Side-chain replacements in a minibinder against a class IV adenylate cyclase

Target, a class IV adenylate cyclase from the TACK group (possibly a single domain): MIEVELKYRVYNYRGILNRLKDIGAEYVGKEYEVDYYLQHPCRDFKLSDEALRIRVSDSGYFITYKGPRISDRAKTRYEIESKVNDYNLFLELFNRLGFEIYAVIRKTRRIYRYGEIKISLDYVEGLGDFIEVELHARDESHAREVEDTLREFITRLDIDPDKKILKSYLELYLEKHHLR

Starting binder, 73 residues: MSDEALKEFENLREQKDILSPDKEYFLRELMRARRNGNSRFSPEELEEIIRQYSEVLRSLDEQLDELEKKFYA

In silico complex, binder last:
Amino acid sequence: MIEVELKYRVYNYRGILNRLKDIGAEYVGKEYEVDYYLQHPCRDFKLSDEALRIRVSDSGYFITYKGPRISDRAKTRYEIESKVNDYNLFLELFNRLGFEIYAVIRKTRRIYRYGEIKISLDYVEGLGDFIEVELHARDESHAREVEDTLREFITRLDIDPDKKILKSYLELYLEKHHLR
Amino acid sequence: MSDEALKEFENLREQKDILSPDKEYFLRELMRARRNGNSRFSPEELEEIIRQYSEVLRSLDEQLDELEKKFYA
């Protein structure tokens, strides 16, 4: 199974809520998520293309290391991730090792469902509102058809399907704060 | 959502956008204070400040959730 996902900015929060209500999308739930990105004391992670993240969410706490991109075309990275019980302990551990917080991404995600389409209405503090729509495809051939379905759905929400966003919230954060 | 409800919703989110960076600032101060004492605040003072910010932010999140629920009622 392949997950197909599209992301867009939302400029009219009330409008999106009204459209979701009008089409009959069902509210599923809400999730708070805070990502702490930690910079190594002697290695510039931006230059080495690495990341160390502590994620604090309603579903748990996670520590993730992402290594340099293996290929420019495939956004594939070596990744180590573990769920932990006490994220404050690891913040202290990394602090004593000389790591520093260089970005904090805080978001509130409101999840809706329309049939099999999962809709995430995100408020990312300091960056604004975004919407992500996702649907599963059987294989790569079906994925193209699913993308067309998602683009048509986006049009029903009064969003231009050609305005999709490819950058991550971290990339958008760094650009806004002149941190690349 | 009525115009009044939208104004209240936007005001609450603005308050949150103002307070969250302040909490982040004090967290960074706490880390410095614990590591080498390089802060004008003690760790105990910073922990209390962060606790107070967290409580207010949690309250704002609860108010935002309740307001959104009333929109669909």

The site spanned target strands and flanking helices, mixing hydrophobic side chains (Tyr13, Tyr36, Ile101, Val104, Tyr123) with basic (Arg14, Lys30, Arg106, Arg110) and acidic ones (Glu100, Glu125, Asp129). The binder met it with two helices. All structures and outcomes here were computed, and none was measured. Each variant was built on the reference, the best design up to that point, and compared with it.

1. Asp61Glu with Leu64Ile kept predicted affinity at about the reference level. On helix 2, Glu61 traded packing against target Tyr32 for salt bridges to target Lys30 and Arg110, while Ile64 only grazed Arg110. Both basic residues already had acidic partners, perhaps leaving little to gain. Neither replacement was kept.

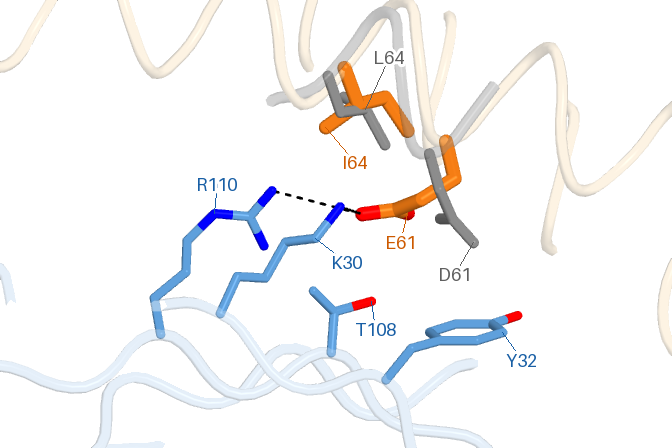
Asp61Glu and Leu64Ile near target Lys30, Tyr32 and Arg110, with old side chains gray, new ones orange and target residues blue. Here and below, any dashes link polar atoms that lie close in one sampled model; the text goes by what most predictions agree on, which may be fewer bonds.

2. Met1Ser with Glu68Asp probably did not alter affinity, according to the model. The N-terminal residue lost its hold on target Arg14, while the shorter acid on helix 2 still reached target Tyr13 and Arg110. The binder's Ala73 gained a backbone hydrogen bond to target Lys21. The reference stood.

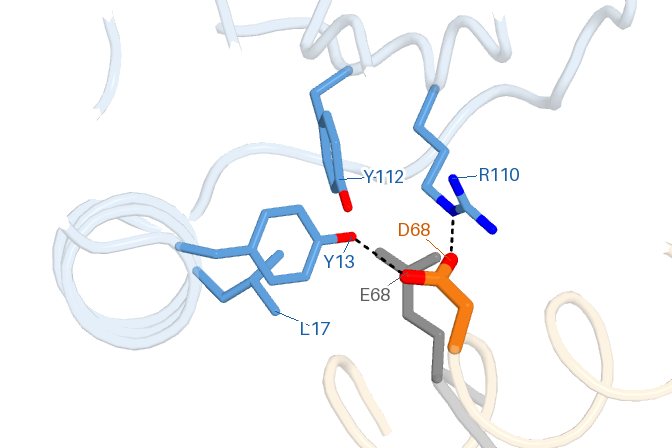
Glu68Asp with target Tyr13, Leu17, Arg110 and Tyr112.

3. Glu24Lys with Asp61Asn was predicted to bind more loosely than the reference. Lys24, on helix 1, still packed against target Val104 and added a hydrogen bond to target Tyr173; Asn61 stayed against target Tyr32. The contacts showed no obvious loss, though a positive charge near target Arg106 may have been unfavorable. Both were dropped.

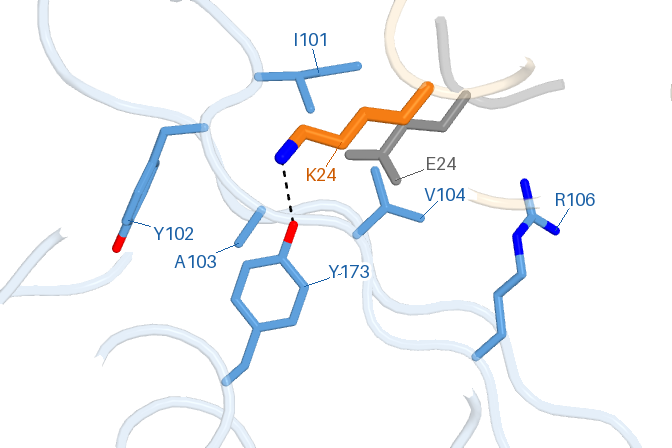
Glu24Lys with target Val104, Arg106 and Tyr173.

4. Ser20Ile, Arg35Lys and Tyr72Phe together appeared highly detrimental to predicted binding and were discarded. The complex could not be modelled reliably. In the reference, Ser20 hydrogen-bonded to target Glu125, Arg35 engaged target Asn95 and Glu100, and Tyr72 lay against target Leu17 and Tyr112. Isoleucine lacks serine's hydroxyl and lysine offers fewer hydrogen bonds than arginine, but the effects could not be separated.

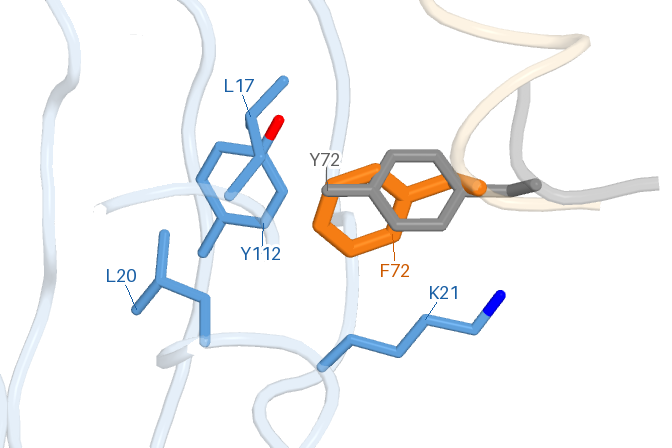
Tyr72Phe with target Leu17, Lys21 and Tyr112.

5. The likely effect of Leu27Phe with Asp61Met was weaker predicted binding, so neither was kept. Phe27, on helix 1, added target Leu91 to the leucine's partners, Tyr36 and Ile101, and Met61 still touched target Tyr32. Elsewhere, hydrogen bonds from binder Met1 to target Arg14 and binder Glu68 to target Tyr13 disappeared, although Glu68 gained a salt bridge to target Lys30. The extra bulk may have disturbed the fit.

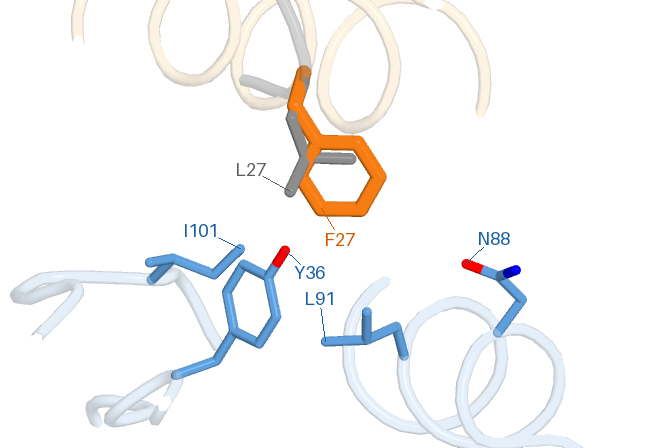
Leu27Phe with target Tyr36, Leu91 and Ile101.

6. Met31Leu with Phe71Leu left predicted affinity near baseline. Leu31, on helix 1, reproduced the methionine's packing against target Asn95 and Ile101 and its backbone hydrogen bond to Asn95. Leu71, on helix 2, gave up the ring's contact with target Leu17, and binder Glu68 lost its hydrogen bond to target Tyr13, at little apparent cost. The reference was unchanged.

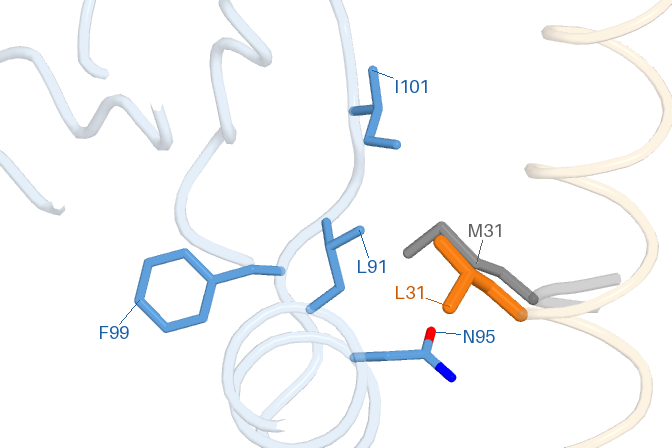
Met31Leu with target Leu91, Asn95, Phe99 and Ile101.

7. Per the model, Leu27Gln with Arg28Tyr probably lowered affinity sharply. No dependable pose emerged, and the pair was dropped. Leu27 had packed against target Tyr36 and Ile101, whereas Arg28 had only brushed the region around Ile101. A polar amide on that hydrophobic patch was a plausible cause, though the tyrosine could have contributed.

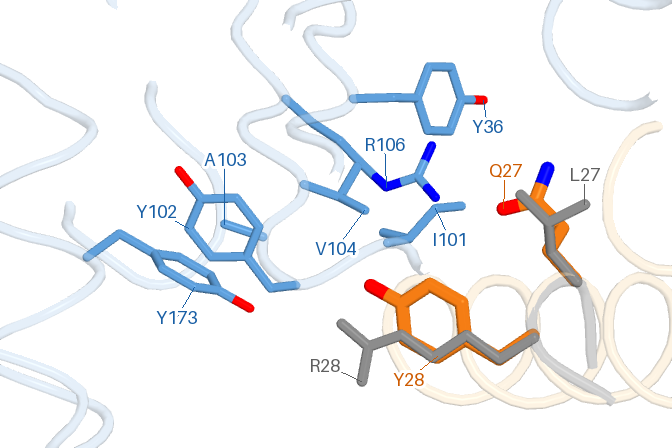
Leu27Gln and Arg28Tyr, laid onto the earlier design's pose, with target Tyr36, Ile101 and Tyr102.

8. Arg13Ile, Asp17Leu and Arg35Lys gave a variant predicted to bind far more loosely, with no trustworthy placement. On helix 1, Arg13 had lain against target Tyr123 and paired with target Asp129, and Asp17 had hydrogen-bonded to Tyr123. Aliphatic side chains could make neither polar interaction, and the partner of target Glu100 changed as well. None was carried forward.

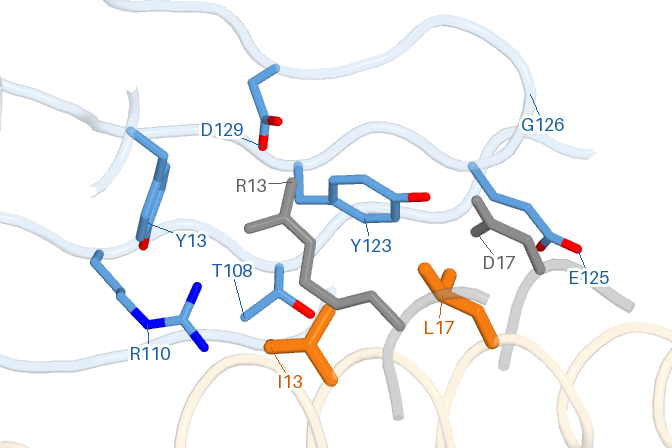
Arg13Ile and Asp17Leu with target Tyr123, Glu125 and Asp129.

9. Glu24Arg, Asp61Gln and Glu68Asp appeared very damaging to modelled binding and were rejected. The pose was too uncertain to read new contacts. Asp68 had been tolerated in variant 2, which pointed toward the other two replacements. As in variant 3, the binder had acquired a positive charge near target Arg106 and lost the acid beside target Tyr32.

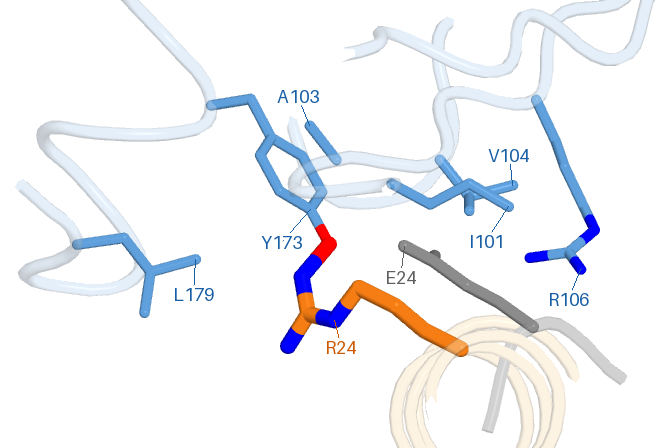
Glu24Arg with target Val104, Arg106 and Tyr173.

10. The likely effect of Glu24Asp with Arg34His was stronger predicted binding. Asp24 retained the packing against target Val104 and formed a new salt bridge with target Arg106. His34, like the arginine, only skimmed target Asn95 and Arg96. The salt bridge was the more evident explanation and agreed with the poor showing of variants carrying a base at 24, although it was not isolated. This variant became the reference.

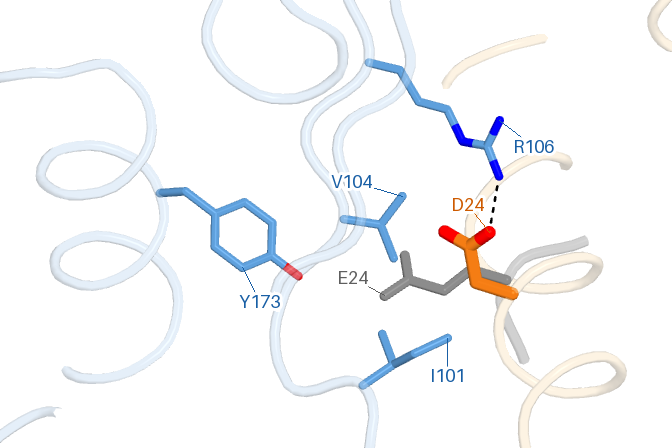
Glu24Asp with target Ile101, Val104 and Arg106.

11. Against that baseline, Met31Leu, Glu68Asp and Tyr72Ala raised predicted affinity, and all three were carried forward. Leu31 preserved the contacts with target Asn95 and Ile101, and Asp68 the salt bridges to target Lys30 and Arg110. Ala72 shed the tyrosine's packing against target Arg110 and Tyr112 and its hydrogen bond to the latter. Binder Arg35 also lost a hydrogen bond to the backbone of target Phe99. The contacts did not explain the gain.

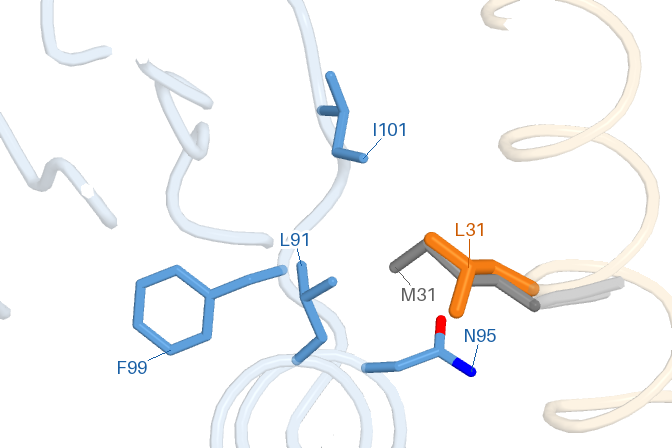
Met31Leu with target Leu91, Asn95, Phe99 and Ile101.

12. Arg13His, Asp17Met and Lys23Arg probably reduced affinity greatly, per the model, and were not kept. His13 made a hydrogen bond to target Asp129 in place of the salt bridge, Met17 lost the hydrogen bond to target Tyr123, and Arg23 paired with target Glu125 while remaining near the like-charged Arg106. The binder shifted, and its Met1 and Asp3 let go of target Arg14. Together with variant 8, this suggested that binder Arg13 helped hold helix 1 in register.

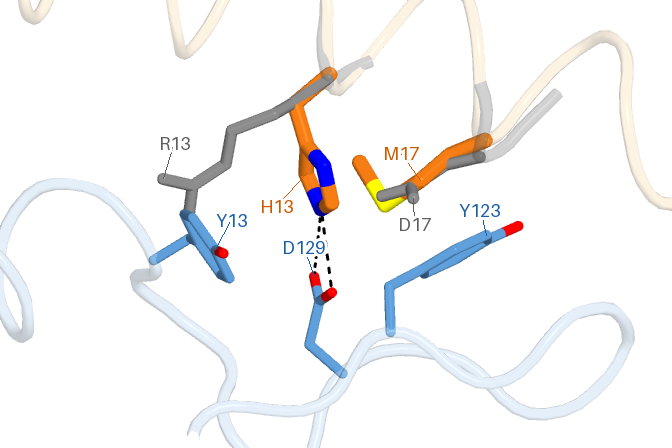
Arg13His and Asp17Met with target Tyr13, Tyr123 and Asp129, the old binder laid onto the new pose.

13. Leu6Lys with Asp68Pro was predicted to bind much more loosely, yielded no credible complex, and was discarded. Lysine put a positive charge where leucine had packed against target Arg14. Proline removed the acid bridging target Lys30 and Arg110 and could have distorted helix 2. Either might have sufficed.

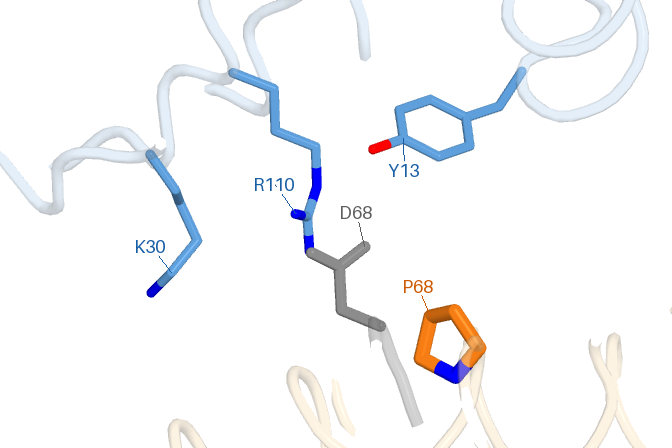
Asp68Pro with target Tyr13, Lys30 and Arg110.

14. Asp17Ala with Phe71Leu appeared beneficial to predicted binding and became the reference. Ala17 gave up the hydrogen bond to target Tyr123 but packed against target Glu125 without a competing negative charge. Leu71 met target Tyr13, where the phenylalanine had by then lacked a steady partner. Binder Lys23 no longer sat close to target Arg106, and binder Ala72 gained a backbone hydrogen bond to target Lys21. Reduced repulsion may have helped. Leucine and methionine at 17 had also removed the charge in poor variants, but those were bulkier and accompanied the loss of binder Arg13.

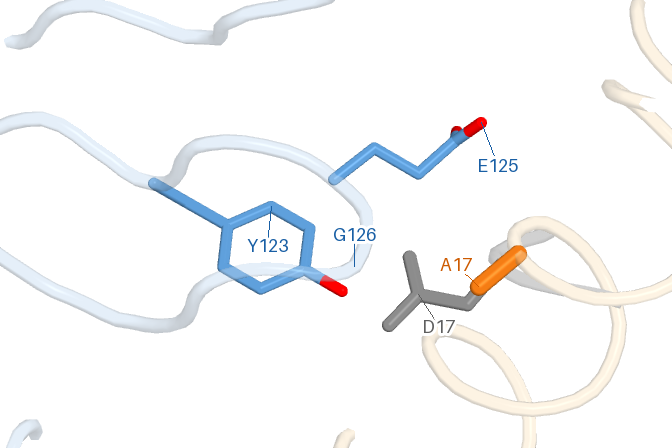
Asp17Ala with target Tyr123, Glu125 and Gly126.

15. The likely effect of Phe9Gly with Ala73Gln was much weaker predicted binding, with the pose left unresolved. Glycine removed the ring that packed against target Tyr13 and tends to destabilize helices. Terminal Ala73 had bonded to target Lys21 through its backbone, which glutamine could in principle also do, so Gly9 was the likelier cause. Both were dropped.

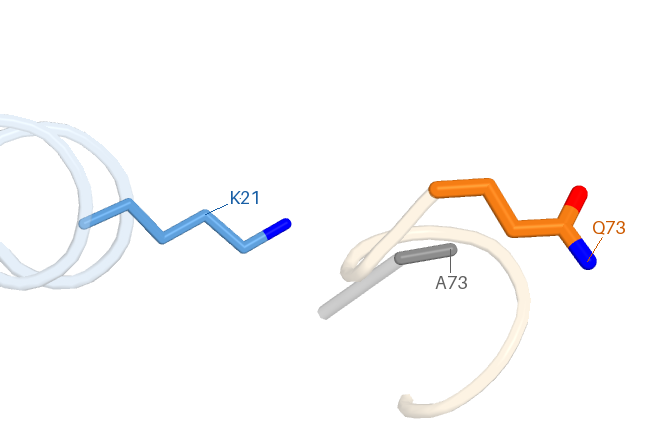
Ala73Gln with target Lys21.

The best design was variant 14, carrying Asp17Ala, Glu24Asp, Met31Leu, Arg34His, Glu68Asp, Phe71Leu and Tyr72Ala. It had a confidently modelled interface and was predicted to bind far better than the start.

Final binder: MSDEALKEFENLREQKAILSPDKDYFLRELLRAHRNGNSRFSPEELEEIIRQYSEVLRSLDEQLDELDKKLAA

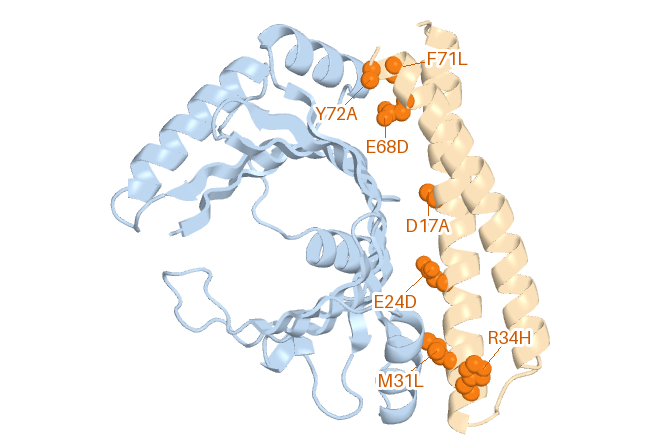
The final complex, with the target pale blue, the binder pale orange and side chains that differ from the start as orange spheres.

Because replacements came in groups, the preferences at single positions remained inferences. On binder helix 1, the predictions favored hydrophobic side chains at 6 and 9 against target Arg14 and Tyr13, and leucines at 27 and 31 over the target's Tyr36 and Ile101 patch. They favored complementary charges around these: binder Asp3 for target Arg14, Arg13 for Asp129, Lys16 for Glu125, Asp24 for Arg106 and Arg35 for Glu100. Small residues, binder Ala17 and Ser20, suited the space beside target Glu125. On helix 2, they favored acids at 65 and 68 facing target Lys30 and Arg110, with no need for aromatic rings at 71 or 72. The predictions argued against a base at binder position 24, a polar or bulkier residue at 27, loss of the arginines at 13 or 35, and glycine or proline at helical contact positions.